The target was the abscisic acid receptor PYL4: MPSPLQLQRPTAAPTTTISAAATSSHKQQQQQRCLSMSDALPGYHKRKVGPGQCCSYVVQTIEAPVSVVWAVVRRFDNPQAYKHFVKSCHVVDGDGNNVGTLREVHVISGLPAARSTERLEILDDEHHVLSFRIVGGDHRLCNYRSVTTLHASGTGTGTLVIESYVVDVPAGNTREETCTFVDTIVRCNLQSLAQIAENKARASS

The starting nanobody, numbered sequentially along its chain, was: QLQLVESGGGLVQAGGSMRLSCAASRNIESFIMGWHRQAPGKQRELVAKILGEITSYADSVKGRFTISRDNTKNTVYLQMNSLKVEDTAVYYCAAVAAYQFRTYWGQGTQVTVSS

All structures and binding effects described here were predicted, and none was measured.

## Tyr104 to isoleucine

The first mutant put isoleucine in place of Tyr104, in the nanobody's CDR3, and was expected to bind about as well as the start. Both side chains only grazed the target's Leu111, so there was probably little to gain or lose, although the pose shifted. The starting design remained the baseline, the best design so far.

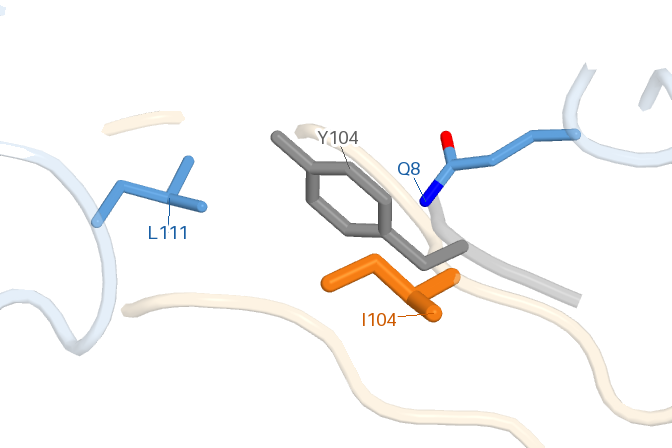
Isoleucine (orange) in place of Tyr104 (gray), with target residues Gln8 and Leu111 (blue). Only one of the repeated predictions is pictured each time, with dashes for its possible hydrogen bonds; the discussion ignores those that don't recur across predictions.

## Ser30 to leucine

With leucine in place of Ser30, in CDR1, the nanobody was expected to be a weaker binder. Serine had rested against the target's Phe85 and Ser109 and hydrogen-bonded to the backbone of Gly110. Leucine lacks the hydroxyl for such a bond, but this mutant could not be placed reliably, leaving the cause uncertain.

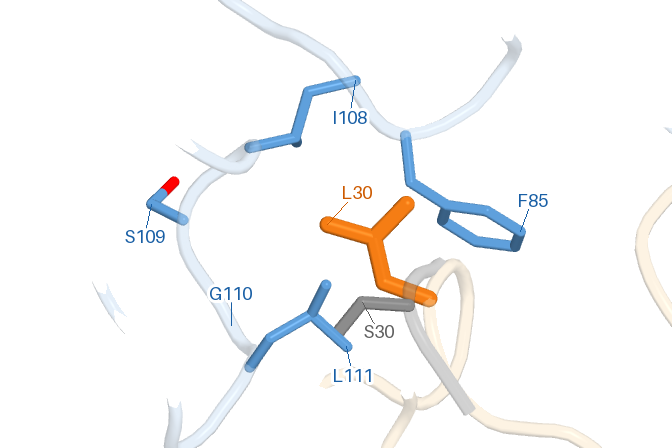
Leucine in place of Ser30, with target residues Phe85, Ser109 and Gly110.

## Ser30 to threonine

Threonine in place of Ser30 was also expected to give a weaker binder, and again no dependable pose emerged. Threonine keeps a hydroxyl but adds a methyl group. Together, the two replacements suggested that these target loops left room only for something small. Serine stayed.

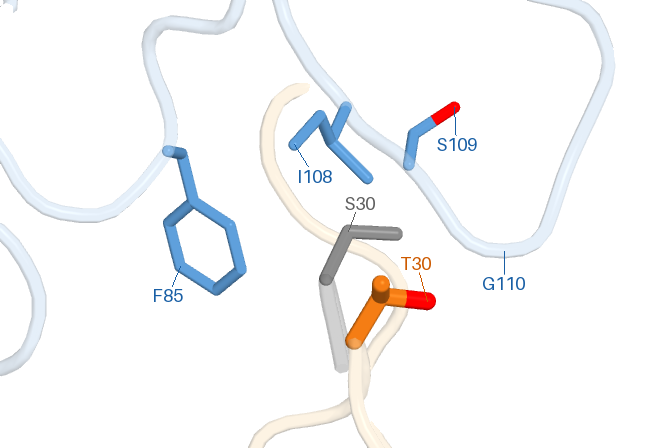
Threonine in place of Ser30, with target residues Phe85, Ser109 and Gly110.

## Ser56 to aspartate

Over in CDR2, aspartate in place of Ser56 was expected to make a stronger binder. Serine had made no consistent contact, whereas aspartate formed a salt bridge with Arg187 on a target helix. That pairing of opposite charges plausibly explained the gain, though the pose also moved and the binder's Tyr104 settled against the target's Leu111. This mutant became the baseline.

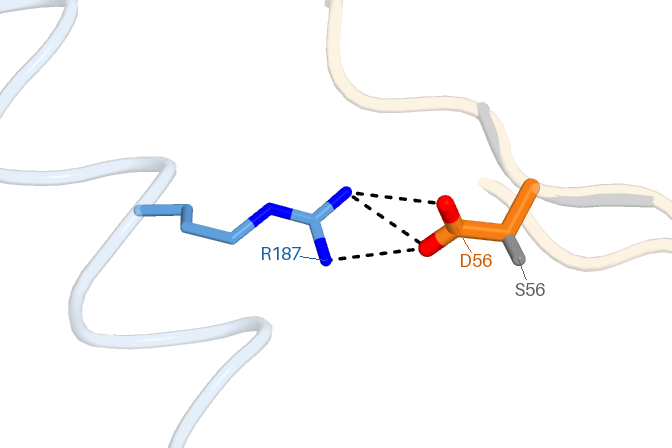
Aspartate in place of Ser56, with target Arg187 and the old binder overlaid on the new pose.

## Ile54 to valine

The mutant with valine in place of Ile54, also in CDR2, was expected to be a much stronger binder. Both residues touched the target's Arg187, Cys188 and Gln191, so local contacts did not explain it. The benefit may have come from a shifted pose, in which the binder's Ala98 met the target's Ile185, its Gln100 met Pro112, and its Phe101 gained a backbone hydrogen bond to Asn173. Valine was carried forward with Asp56.

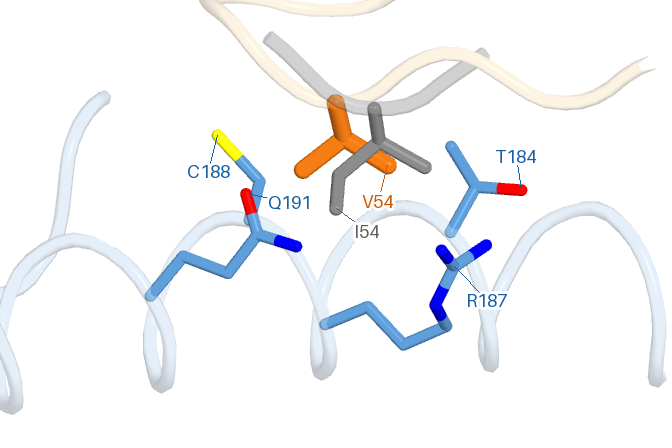
Valine in place of Ile54, with target residues Arg187, Cys188 and Gln191.

## Val96 to phenylalanine

A much weaker binder was expected from phenylalanine in place of Val96, in CDR3. Either side chain lay against the target's Phe181, but the larger ring apparently pushed the nanobody out of position. The binder's Ser30 lost its hydrogen bond to the target's Gly110, and its Tyr99 left the target's Ile185. The baseline held.

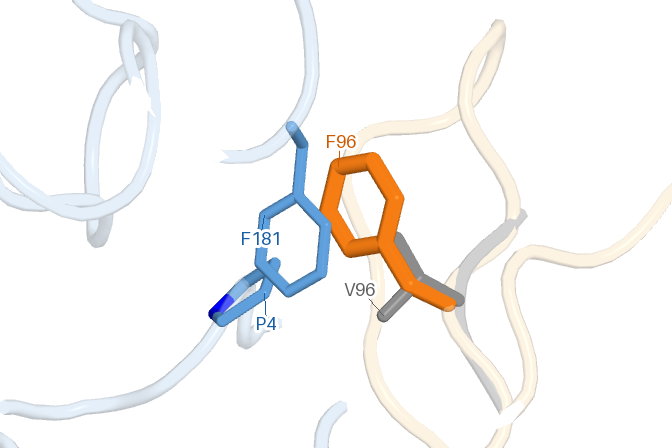
Phenylalanine in place of Val96, with target Pro4 and Phe181 and the old binder overlaid on the new pose.

## Leu51 to serine

Serine in place of Leu51, in CDR2, was expected to yield a far weaker binder. Leucine had covered a largely hydrophobic target patch of Phe85, Thr184, Ile185 and Cys188. Serine reached only Cys188, and was probably too small and polar to fill the space. The hydrogen bond from the binder's Lys49 to the target's Thr184 also disappeared. Leucine was kept.

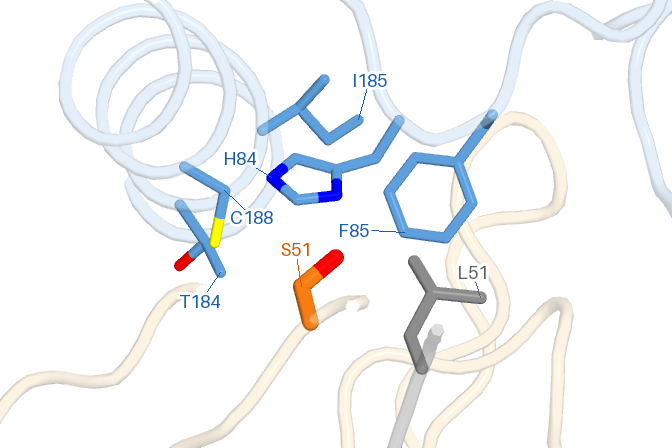
Serine in place of Leu51, with target residues Phe85, Thr184, Ile185 and Cys188.

## Glu29 to methionine

Next came methionine in place of Glu29, in CDR1, expected to be a much weaker binder. Glutamate had only brushed the target's Phe85, while methionine leaned on its Ile108. Elsewhere, the binder's Arg26 gained packing against the target's Gly110, and its Gln100 lost the target's Pro112. These modest changes did not account for so large a setback, and the replacement was dropped.

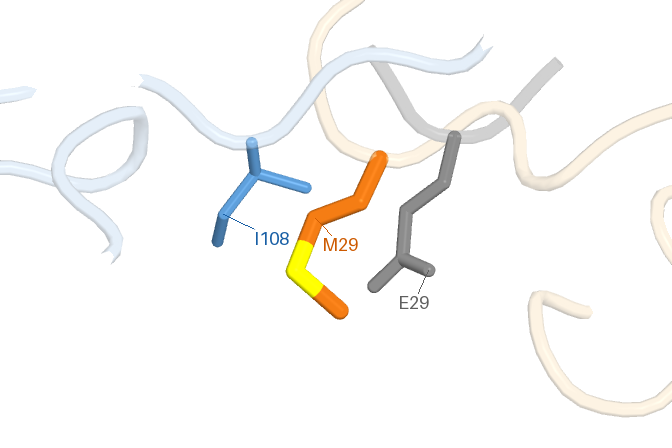
Methionine in place of Glu29, with target residue Ile108.

## Ala97 to glutamate

With glutamate in place of Ala97, in CDR3, the mutant was expected to be a far weaker binder. Alanine had sat against the target's Pro112, but glutamate met Leu111 instead, and the binder's Ala98, Tyr99 and Gln100 all lost contacts. A long, charged side chain seemed ill suited to this nonpolar stretch of target loop, and alanine remained.

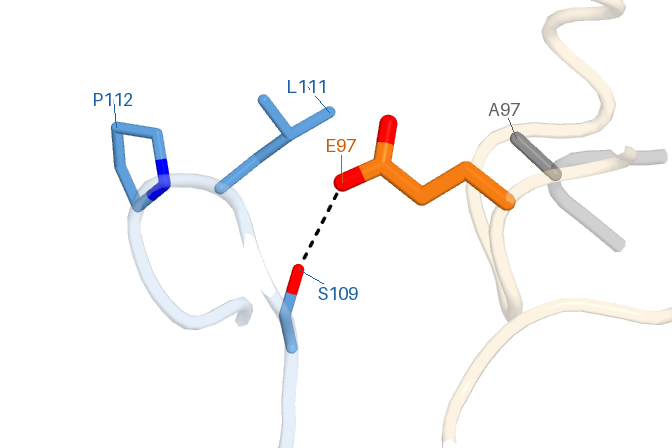
Glutamate in place of Ala97, with target residues Ser109, Leu111 and Pro112.

## Ala97 to lysine

Lysine in place of Ala97 was likewise expected to make a much weaker binder. It gave up the target's Pro112 and merely skimmed Ser109, Gly110 and Leu111. The pose moved, and the binder's Ser30 and Lys49 lost their hydrogen bonds. Since both charges fared badly, the sign was unlikely to be the problem. The baseline was unchanged.

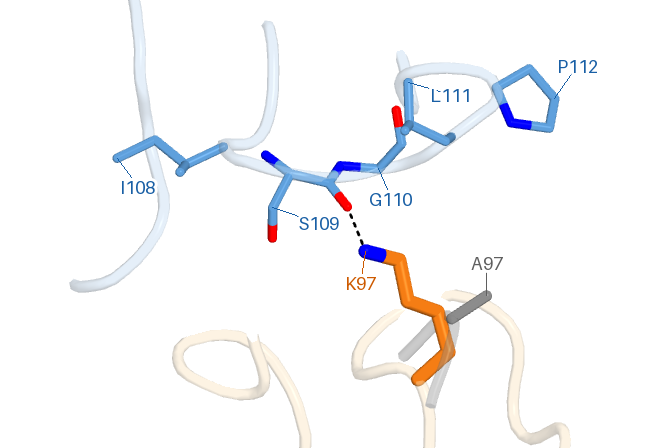
Lysine in place of Ala97, with target residues Ile108 through Pro112.

## Ile32 to glutamine

Back in CDR1, glutamine in place of Ile32 was expected to produce a far weaker binder. Isoleucine had spanned the target's Phe181 and Thr184, while glutamine kept only Thr184, and CDR2 contacts loosened as the pose changed. A polar amide was presumably a poor substitute for hydrocarbon beside that aromatic ring. Isoleucine was retained.

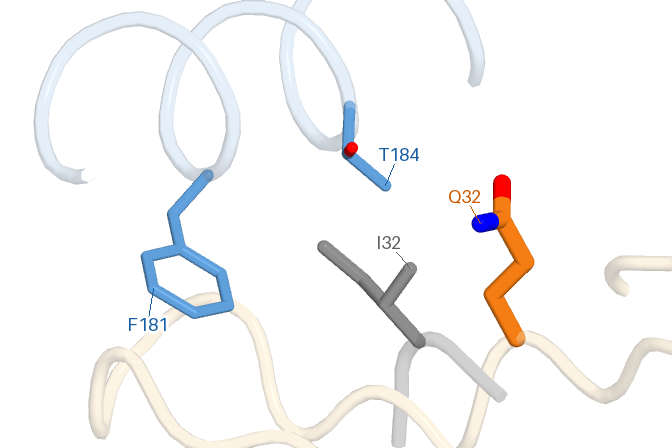
Glutamine in place of Ile32, with target residues Phe181 and Thr184.

## Tyr99 to aspartate

The mutant carrying aspartate in place of Tyr99, in CDR3, was expected to be a much weaker binder. Tyrosine had nestled among the target's Val107, Ala113, Leu141 and Ile185, with a backbone-to-backbone hydrogen bond to Arg140. A short, charged group would probably be costly in such greasy surroundings, though no trustworthy pose showed what aspartate did. Tyrosine stayed.

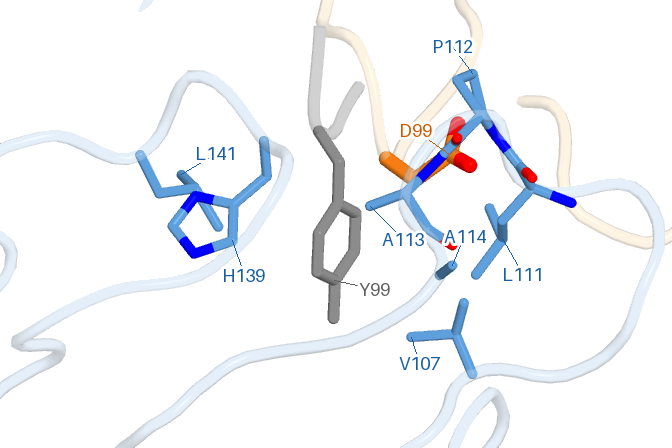
Aspartate in place of Tyr99, overlaid on the earlier pose, with target residues Val107, Ala113 and Leu141.

## Leu51 to phenylalanine

A weaker binder was expected with phenylalanine in place of Leu51. The ring touched the same target residues as leucine, so the contacts offered no clear explanation. The penalty was milder than with serine, suggesting that hydrophobic character helped but leucine's shape fitted better. The baseline stood.

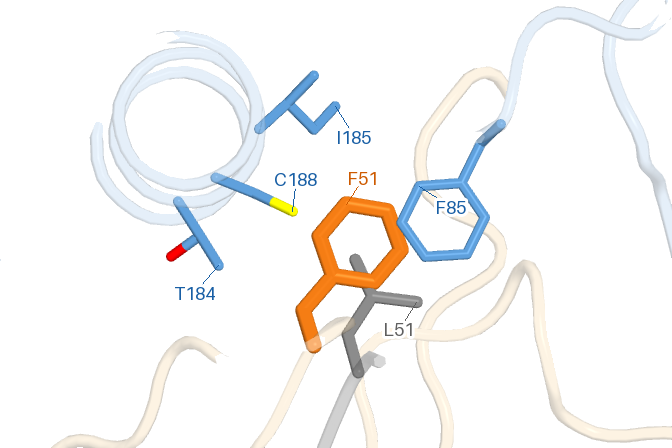
Phenylalanine in place of Leu51, with target residues Phe85, Thr184, Ile185 and Cys188.

## Ala97 to arginine

Arginine in place of Ala97 was expected to give a far weaker binder and was set aside. Like glutamate, it traded the target's Pro112 for Leu111, and the binder's Ala98 and Gln100 lost contacts. All three replacements here were both long and charged, so crowding and charge could not be separated as causes.

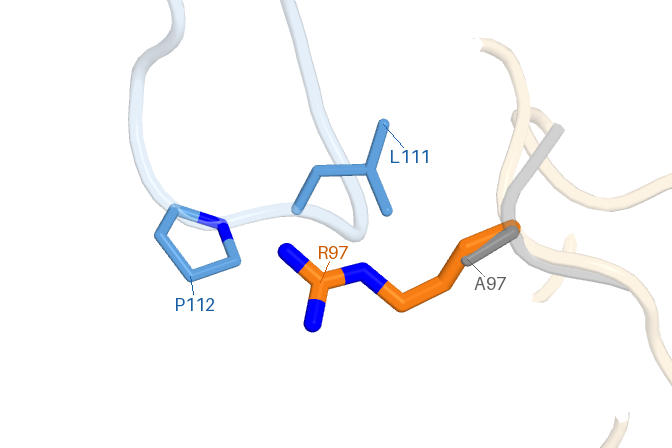
Arginine in place of Ala97, with target Leu111 and Pro112 and the old binder overlaid on the new pose.

## Val54 to tyrosine

With tyrosine in place of Val54, the nanobody was expected to be a stronger binder. Tyrosine kept the target's Arg187, Cys188 and Gln191, reached Thr184, and added a backbone hydrogen bond to Gln191. Broader coverage of the helix apparently outweighed the loss of the salt bridge from the binder's Asp56, so valine's earlier advantage was unlikely to reflect smallness alone. This mutant became the baseline.

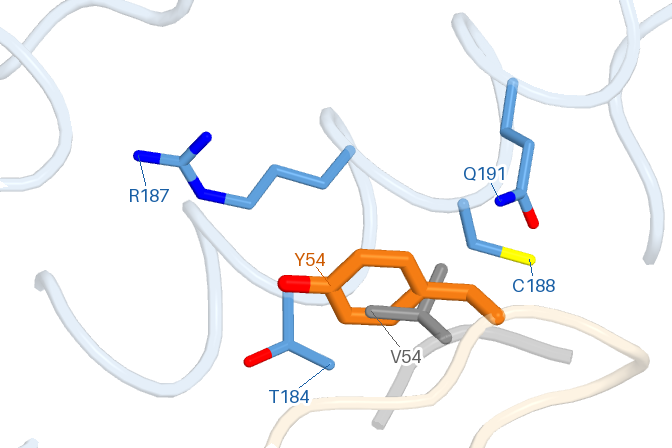
Tyrosine in place of Val54, with target residues Thr184, Arg187, Cys188 and Gln191.

## What the predictions favored

The best design overall carried Tyr54 and Asp56, and was expected to be a much stronger binder than the start: QLQLVESGGGLVQAGGSMRLSCAASRNIESFIMGWHRQAPGKQRELVAKILGEYTDYADSVKGRFTISRDNTKNTVYLQMNSLKVEDTAVYYCAAVAAYQFRTYWGQGTQVTVSS

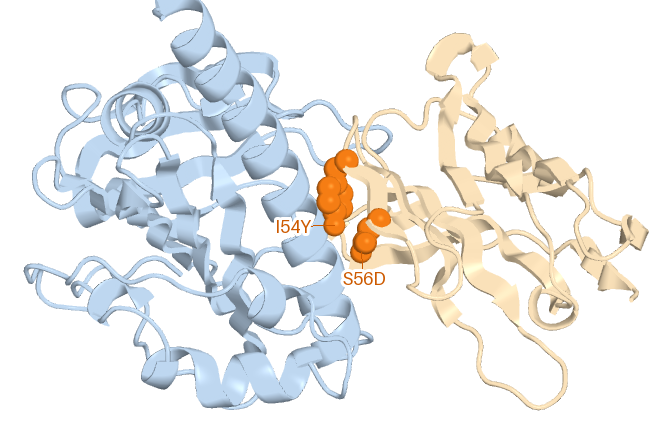
The final complex, with the target pale blue, the binder pale orange and side chains differing from the start as orange spheres.

The predictions favored well-fitted hydrophobic side chains at binder positions 32, 51 and 96, where isoleucine, leucine and valine met the target's helical surface from Phe181 to Cys188. In CDR3, aromatic Tyr99 lay against the target's Val107 and Leu141. The binder's Phe101 also made broad contact, though it was never varied.

In CDR2, tyrosine was the preferred residue at position 54. Aspartate helped at position 56 when it paired with the target's Arg187, but its value alongside Tyr54 was not tested.

Against the target's loops, the predictions favored small residues, with serine at binder position 30 and alanine at 97. They argued against extra bulk at 30, 51 or 96, long charged side chains at 97, methionine at 29, and trading hydrophobic packing for polar groups at 32, 51 or 99.